# Side-chain replacements in a minibinder against ureidoglycolate hydrolase

The target is ureidoglycolate hydrolase from Kickxellaceae.

Target sequence: MVHSIKVEPLTIDSFKPYGDVVQLEGNKNIVIANQGTAKRVNHIAKLENLRLASGPALQSAQPNMCIFSSAPRPTSGGRFDVKLLERHPYSSQVFMPIHQDGVKNADPNAACYLVIVADNGPDDKPDLKTIRAFAANSTQGINYKANSWHSPMVTIGERVNFLVLVWENGVALQDCEEAPISPVQVDLTPSFKNLNGKSKL

Starting binder: NKELEKSVDELHAQAEKVGNPKQRGEVLNYVRDTLRNLQDAREASKSSSKEAKAEERAAIEAAKEALKKGWEALRKAQQ

A model of the two together, with the target as the first chain:
Amino acid sequence: MVHSIKVEPLTIDSFKPYGDVVQLEGNKNIVIANQGTAKRVNHIAKLENLRLASGPALQSAQPNMCIFSSAPRPTSGGRFDVKLLERHPYSSQVFMPIHQDGVKNADPNAACYLVIVADNGPDDKPDLKTIRAFAANSTQGINYKANSWHSPMVTIGERVNFLVLVWENGVALQDCEEAPISPVQVDLTPSFKNLNGKSKL
Amino acid sequence: NKELEKSVDELHAQAEKVGNPKQRGEVLNYVRDTLRNLQDAREASKSSSKEAKAEERAAIEAAKEALKKGWEALRKAQQ
Repeated sequence: MVHSIKVEPLTIDSFKPYGDVVQLEGNKNIVIANQGTAKRVNHIAKLENLRLASGPALQSAQPNMCIFSSAPRPTSGGRFDVKLLERHPYSSQVFMPIHQDGVKNADPNAACYLVIVADNGPDDKPDLKTIRAFAANSTQGINYKANSWHSPMVTIGERVNFLVLVWENGVALQDCEEAPISPVQVDLTPSFKNLNGKSKL
Repeated sequence: NKELEKSVDELHAQAEKVGNPKQRGEVLNYVRDTLRNLQDAREASKSSSKEAKAEERAAIEAAKEALKKGWEALRKAQQ
């Protein structure tokens, strides 16, 4: 039996167990600022740095704000196979789209990346019975809660550049834990159009 | 709260030494629960409102409970 799930729309409510959705539109907490010329949503992401002191890691975690340029991943038959999940045990992680290479006047409502998550199981590994996938567009960023299992970033169609914020202590295996999983097929067809499959590298 | 922070840091260091991955994971999850509650308490303490003070107290109590469970789980893992 092939384990298969369907992608669902990314929404603030649906993602709430896993973190925050960073978006302006549809947010209840929009306030007007700058004498009427700006809109603001305060506290849109709960940023977490759970390292309290110089424990066994011996380094305080430092904020790392970086650009992550993600090449589109190949698909087959309207599906993406996820084979690896990861987590940042002591840090939240923001991904906010800032540019899609090769696309002028891109449709901001078109899905362009996947957010794949799972709950932690009793063996301290992903519980694949709980795996979910969300389709996100370029107006939506996310903030993963610390210790949330998620796939490495997956973009579909075109390259997407992300602004990322994460706290790191500089010891890679302590900052990021990986778990290979039995493959799960993510059916993209509910949300992604024209899945011709080839990555532009 | 410096006492709780010192205790959870000690628990974390000991948990990393547990050989059984399921037992290590259980203790580490209590460590993370404690740390998250301490962060929540720190954020609530930035406001003097009655609601924020109640949130701070609740977060501190949740941190203490998680820490207690973490130490109990560590003790069992070391037997």

All structures and outcomes here are computed predictions, and none has been checked by experiment.

## Step 1: Arg32 to Asn, Leu35 to Met

On binder helix 2, Arg32 lies against target Pro89 and Tyr90 and hydrogen-bonds to Asn147, while Leu35 meets target Leu50, Leu52 and Tyr90. Judged against the parent sequence, this variant's predicted hold is far looser. It has no reliable placement, perhaps because Asn cannot match arginine's reach, though Met35 may contribute.

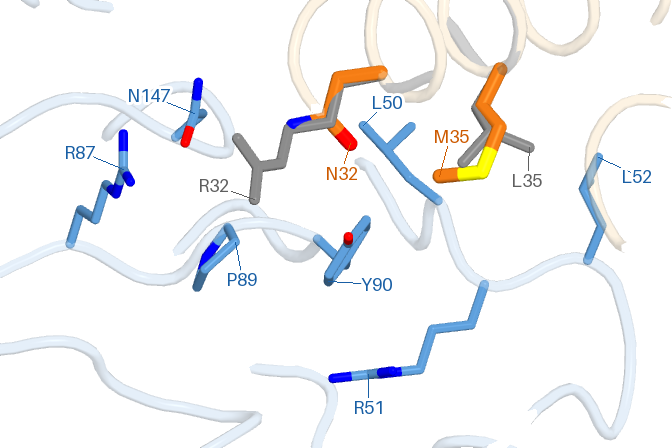
Arg32 to Asn and Leu35 to Met, overlaid on the parent's pose near target Leu50, Tyr90 and Asn147, with old side chains gray, new ones orange and target residues blue. In every panel, a dashed line is a polar contact in that particular model; some don't hold up in repeat predictions, and the text doesn't count them.

## Step 2: Leu28 to Ile, Arg32 to Met, Arg36 to Thr

Flanking binder Arg32, Leu28 grazes target Tyr90, and Arg36 pairs with target Glu48 and hydrogen-bonds to the Ala146 backbone. Introducing these replacements is predicted to lower binding sharply. The binding mode becomes uncertain, plausibly because both arginines' polar interactions are removed.

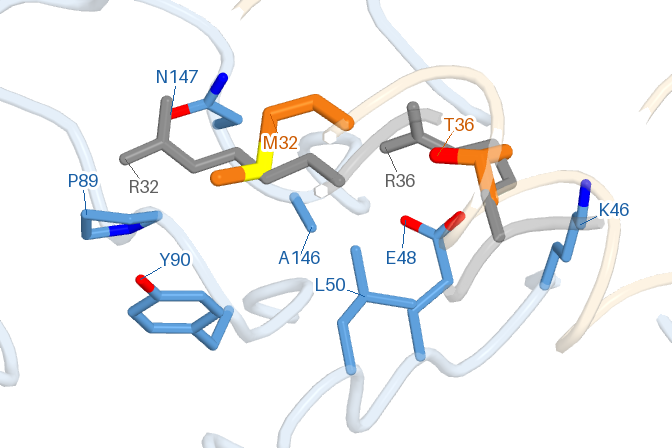
Arg32 to Met and Arg36 to Thr near target Glu48, Tyr90 and Asn147.

## Step 3: Val8 to Trp, Arg32 to Leu

Val8, on binder helix 1, brushes target Leu52, and Arg32 sits against target Tyr90 and Asn147. In terms of predicted binding, this is a large step backward, with no dependable docking. Leucine cannot supply arginine's hydrogen bond, and the bulky tryptophan may also fit poorly.

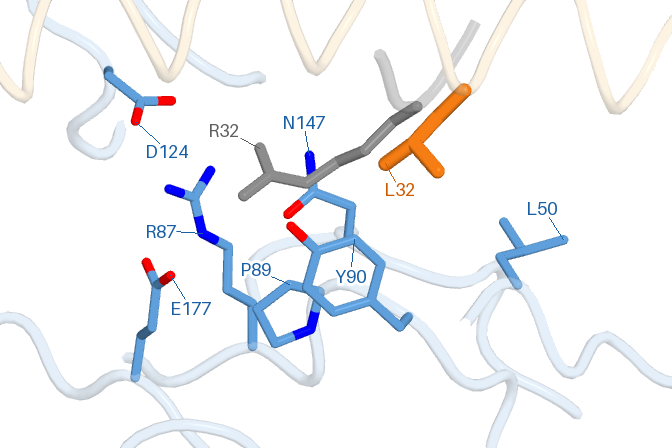
Arg32 to Leu near target Pro89, Tyr90 and Asn147.

## Step 4: Ala13 to Lys, Arg42 to Gln

Binder Ala13 (helix 1) has no steady contact, and Arg42 (helix 2) skims target Leu52. After these replacements, the binder is expected to bind about as before. Lys13 reaches target Pro56 and Ala57, while binder Leu35 loses target Tyr90. These shifts may cancel, and the starting design remains the parent.

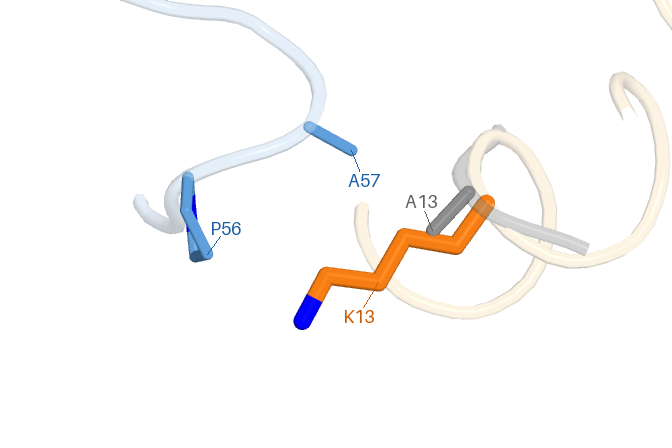
Ala13 to Lys beside target Pro56 and Ala57.

## Step 5: Glu5 to Ala, Leu38 to Phe

Binder Glu5 (helix 1) rests on target Leu52, which Leu38 (helix 2) only grazes. Judged against the parent sequence, the modelled hold is neither firmer nor looser. Ala5 brushes target Ala53 and Phe38 finds no steady partner, suggesting that both positions are peripheral. Neither replacement is kept.

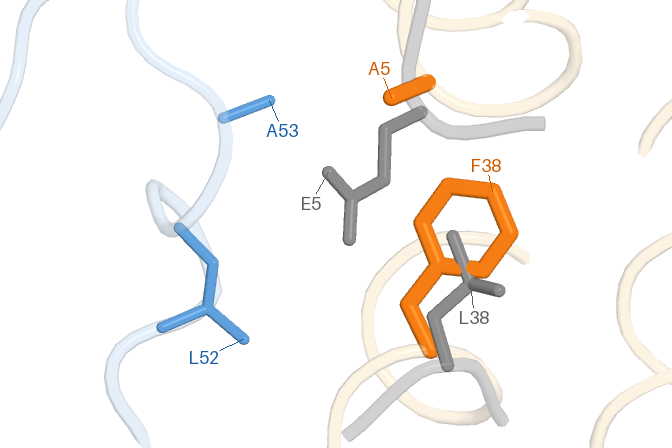
Glu5 to Ala and Leu38 to Phe near target Leu52 and Ala53.

## Step 6: Gly25 to Ala, Asn29 to Val, Arg42 to Ile

These binder helix 2 residues make only glancing contacts: Gly25 with target Asp124, Asn29 with target Asn120, Asp124 and Asn147, and Arg42 with target Leu52. Introducing the three is predicted to lower binding greatly. No convincing placement emerges, possibly because nonpolar groups at 25 and 29 suit that polar patch badly.

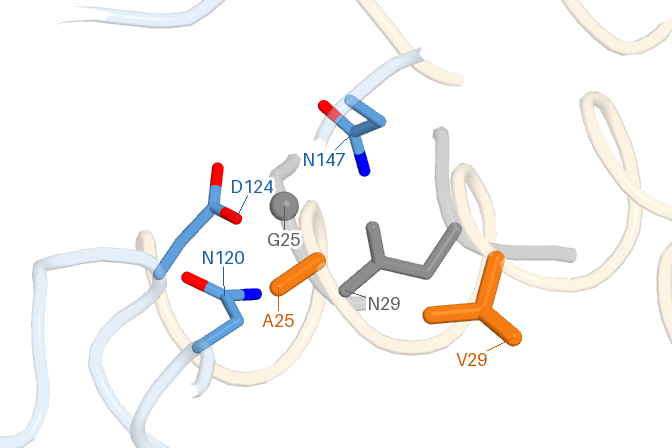
Asn29 to Val and Gly25 to Ala near target Asn120, Asp124 and Asn147.

## Step 7: Arg36 to Tyr, Gln39 to Arg

Binder Arg36 forms a salt bridge with target Glu48, and Gln39, a turn along, hydrogen-bonds to the target's Leu47 backbone. For predicted binding, this pair is a major setback. The docking is unresolved, but tyrosine cannot keep the salt bridge, and arginine may be too long to stand in for glutamine.

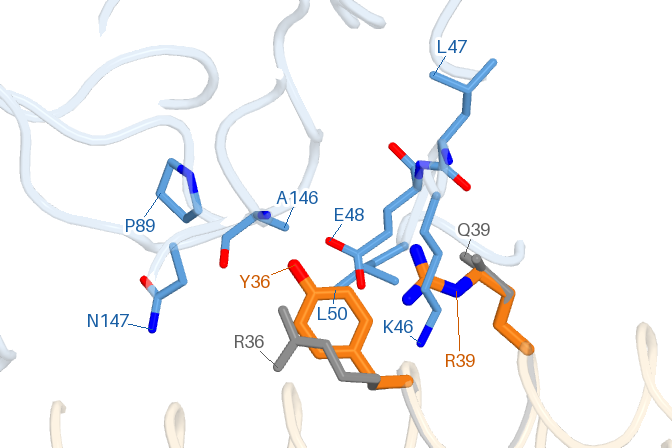
Arg36 to Tyr and Gln39 to Arg, overlaid on the parent's pose near target Leu47, Glu48 and Ala146.

## Step 8: His12 to Phe, Glu51 to Ala

Binder His12 (helix 1) touches and hydrogen-bonds to target Tyr90, while Glu51 (helix 3) has no steady contact. After these replacements, the binder is expected to bind much tighter, and this becomes the parent sequence.

Phe12 settles against target Ala57, Leu58 and Gln174, and binder Asp9 gains a hydrogen bond to the Leu58 backbone. Ala51 stays out of contact, so the likelier cause is the phenyl ring covering nonpolar loop residues, although neither replacement is tried alone.

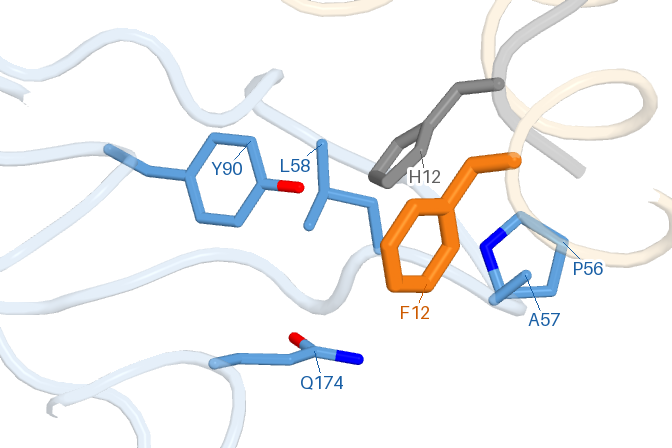
His12 to Phe among target Ala57, Leu58, Tyr90 and Gln174.

## Step 9: Gly25 to Arg, Leu28 to Ile

Binder Gly25 and Leu28 lightly touch target Asp124 and Tyr90, respectively. Judged against the new parent, the predicted hold is far looser. Yet Arg25 gains a salt bridge with target Asp124 and a hydrogen bond to the Asp123 backbone, and Ile28 still grazes Tyr90. The contacts do not explain this loss.

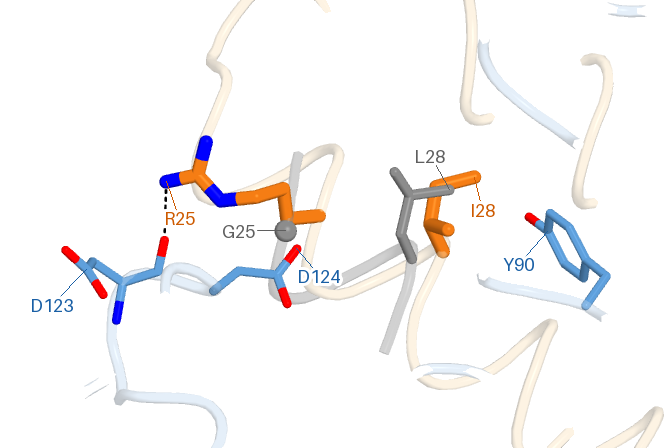
Gly25 to Arg and Leu28 to Ile near target Tyr90, Asp123 and Asp124.

## Step 10: Asp9 to Lys, Phe12 to His, Ala13 to Leu

Binder Asp9 hydrogen-bonds to the backbone of target Ala57 and Leu58, Phe12 covers both, and Ala13 brushes Ala57. Introducing these replacements is predicted to lower binding steeply. His12 returns to target Tyr90, and Lys9 and Leu13 find no steady partners. Helix 1 letting go of this loop is the probable cause.

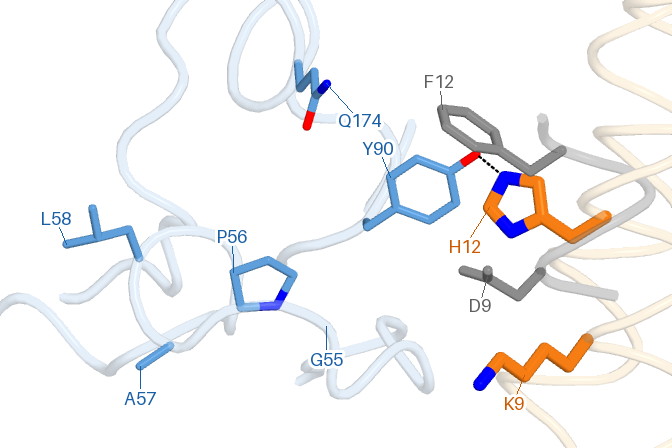
Asp9 to Lys and Phe12 to His near target Ala57, Leu58 and Tyr90.

## Step 11: Glu5 to Lys, Leu35 to Trp, Asp40 to Gln

Binder Glu5 leans on target Leu52, Leu35 sits among target Leu52, Leu58 and Tyr90, and Asp40 (helix 2) pairs with target Lys46. In terms of modelled binding, this is a big step backward. Lys5 and Trp35 both reach target Ser54, but Gln40 loses the salt bridge and binder Asp9 loses part of its grip. The large indole may be displacing the target loop.

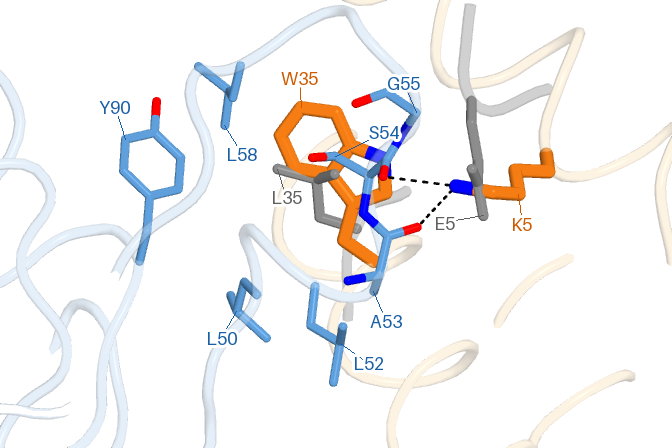
Leu35 to Trp and Glu5 to Lys near target Leu52, Ser54, Leu58 and Tyr90.

## Step 12: Arg32 to Glu, Leu35 to Val

In this parent, binder Arg32 pairs with target Asp124 but also lies near the like-charged target Arg87. Binder Leu35 occupies its hydrophobic patch. After these replacements, the binder is expected to bind far more loosely, and its position is uncertain. Any attraction between Glu32 and Arg87 may be outweighed by repulsion from Asp124 and by valine's shorter reach.

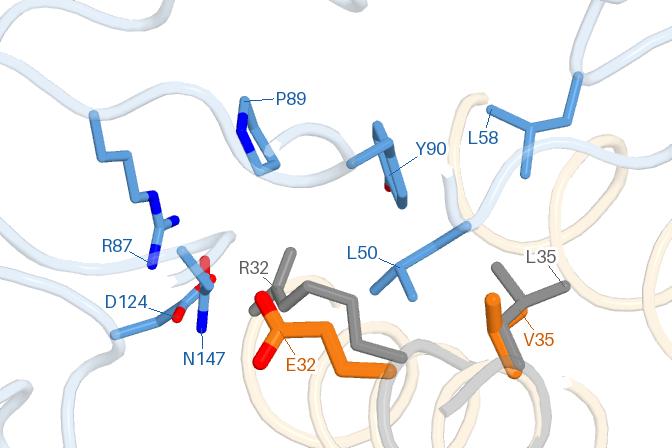
Arg32 to Glu and Leu35 to Val, overlaid on the parent's pose near target Arg87, Tyr90 and Asp124.

## Step 13: Ala13 to Met, Leu28 to Lys, Lys46 to Arg

Binder Ala13 and Leu28 skim target Ala57 and Tyr90, respectively, and the binder's own Lys46 (helix 2) has no steady contact. Judged against the parent sequence, the predicted hold is firmer, so all three carry forward. Met13 only brushes Ala57, Lys28 and Arg46 have no steady target partners, and binder Arg32 loses its hydrogen bond to target Asn147. The contacts leave the gain unexplained.

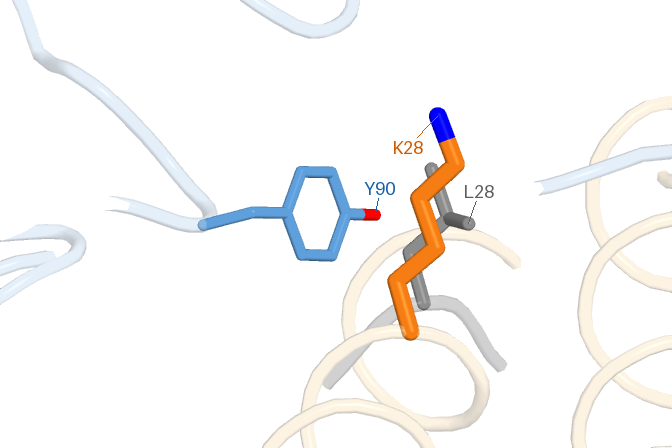
Leu28 to Lys near target Tyr90.

## Step 14: Asp9 to Gly, Val27 to Ile

Binder Asp9 hydrogen-bonds to the target backbone at Ala57 and Leu58, while Val27 (helix 2) is off the interface. Introducing this pair is predicted to raise binding, and it becomes the parent sequence.

Gly9 gives up those bonds and Ile27 makes no steady contact, but binder Glu5 and Leu35 now meet target Leu52, and binder Lys22 meets target Pro122. Removing the side chain may let the helices reseat, or Ile27 may act within the binder's fold.

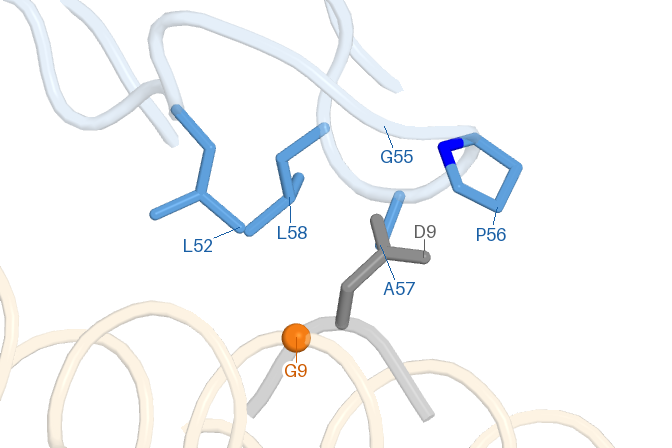
Asp9 to Gly near target Leu52, Ala57 and Leu58.

## Step 15: Val8 to Ala, Lys22 to Phe, Asp40 to Asn

Binder Val8 grazes target Leu52, Lys22 (helix 2) rests on target Pro122, and Asp40 pairs with target Lys46. For predicted binding, this set falls far behind the parent. Phe22 adds contact with target Asp123, but Ala8 loses touch and Asn40 offers Lys46 only a hydrogen bond. As in step 11, the missing negative charge is a plausible contributor.

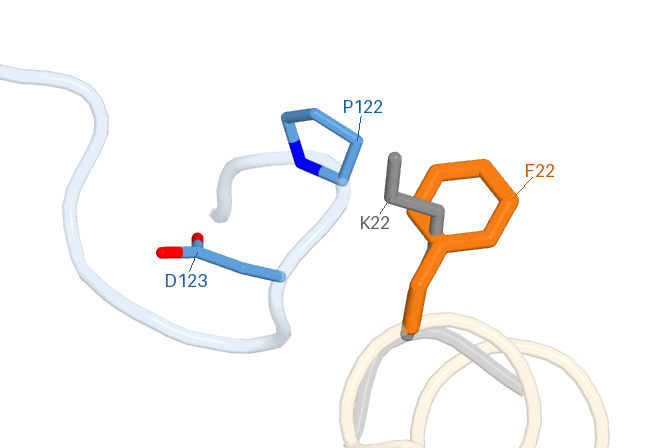
Lys22 to Phe beside target Pro122 and Asp123.

## Step 16: Lys22 to Arg, Leu35 to Ala, Asp40 to Glu

Binder Leu35 nestles against target Leu50 and Leu52, with Lys22 at target Pro122 and Asp40 at target Lys46. After these replacements, the binder is expected to bind much more loosely. Glu40 keeps the salt bridge and Arg22 adds one with target Asp123, but Ala35 loses Leu52. Charge pairs apparently cannot make up for lost hydrophobic packing here.

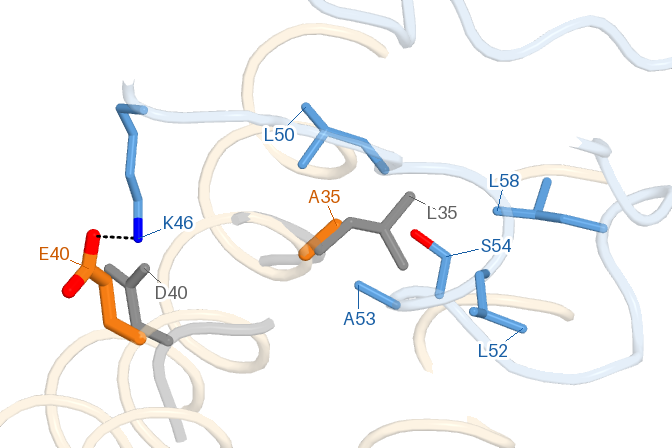
Leu35 to Ala and Asp40 to Glu near target Lys46, Leu50 and Leu52.

## Step 17: Phe12 to Trp, Lys22 to Glu, Glu56 to Arg

Binder Phe12 covers target Ala57 and Leu58, Lys22 touches target Pro122, and Glu56 (helix 3) is off the interface. Judged against the parent sequence, the computed hold is neither firmer nor looser, so the parent stays. Trp12 keeps the loop contacts, reaches target Gln174 and hydrogen-bonds to target Tyr90, while Glu22 still touches Pro122. The larger ring seems tolerated, without evident benefit.

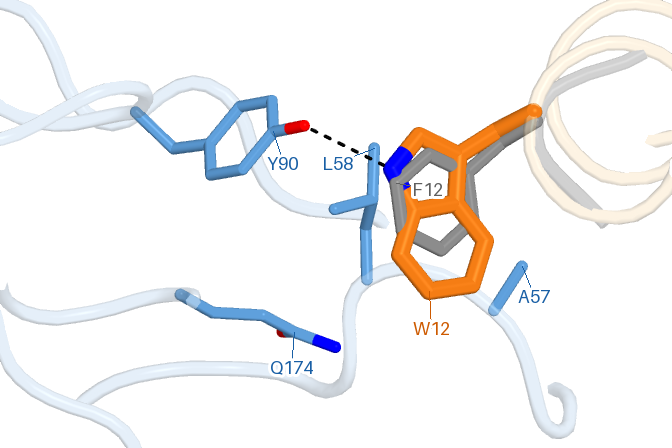
Phe12 to Trp among target Ala57, Leu58, Tyr90 and Gln174.

## What the predictions favor

The best design combines steps 8, 13 and 14: Asp9 to Gly, His12 to Phe, Ala13 to Met, Val27 to Ile, Leu28 to Lys, Lys46 to Arg and Glu51 to Ala. Its interface is confidently modelled, and its predicted binding is far better than the start's.

Final binder: NKELEKSVGELFMQAEKVGNPKQRGEIKNYVRDTLRNLQDAREASRSSSKAAKAEERAAIEAAKEALKKGWEALRKAQQ

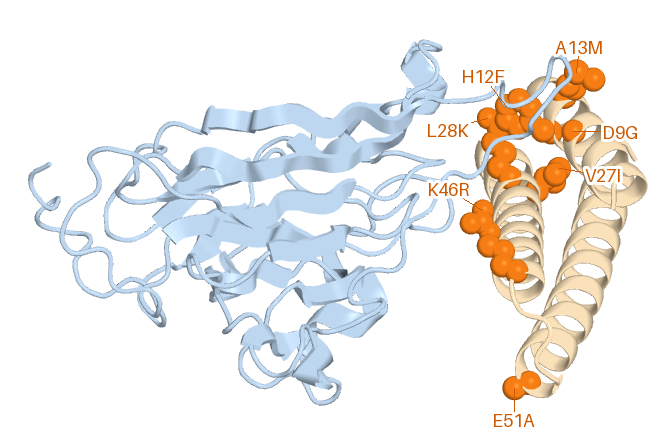
The final complex, with the target pale blue, the binder pale orange and side chains that differ from the start as orange spheres.

On this loop-rich site, the predictions favor an aromatic side chain at binder position 12, against target Ala57 and Leu58, with Met13 alongside at target Pro56 and Ala57. Position 9 can be as small as glycine. At position 35 they favor leucine against target Leu50 and Leu52, since variants carrying Met, Trp, Val or Ala all fare much worse.

They also favor keeping helix 2's polar residues: Arg32 against target Tyr90 and Asn147, Arg36 paired with target Glu48, Gln39 bonded to the target backbone at Leu47 and Asn49, and Asp40 and Glu43 paired with target Lys46.

The models argue against replacing either arginine, neutralizing Asp40, resizing Leu35 or enlarging Gly25, and an added salt bridge is no guarantee of a gain. Because every step changes several residues, each of these preferences is an inference from combined replacements.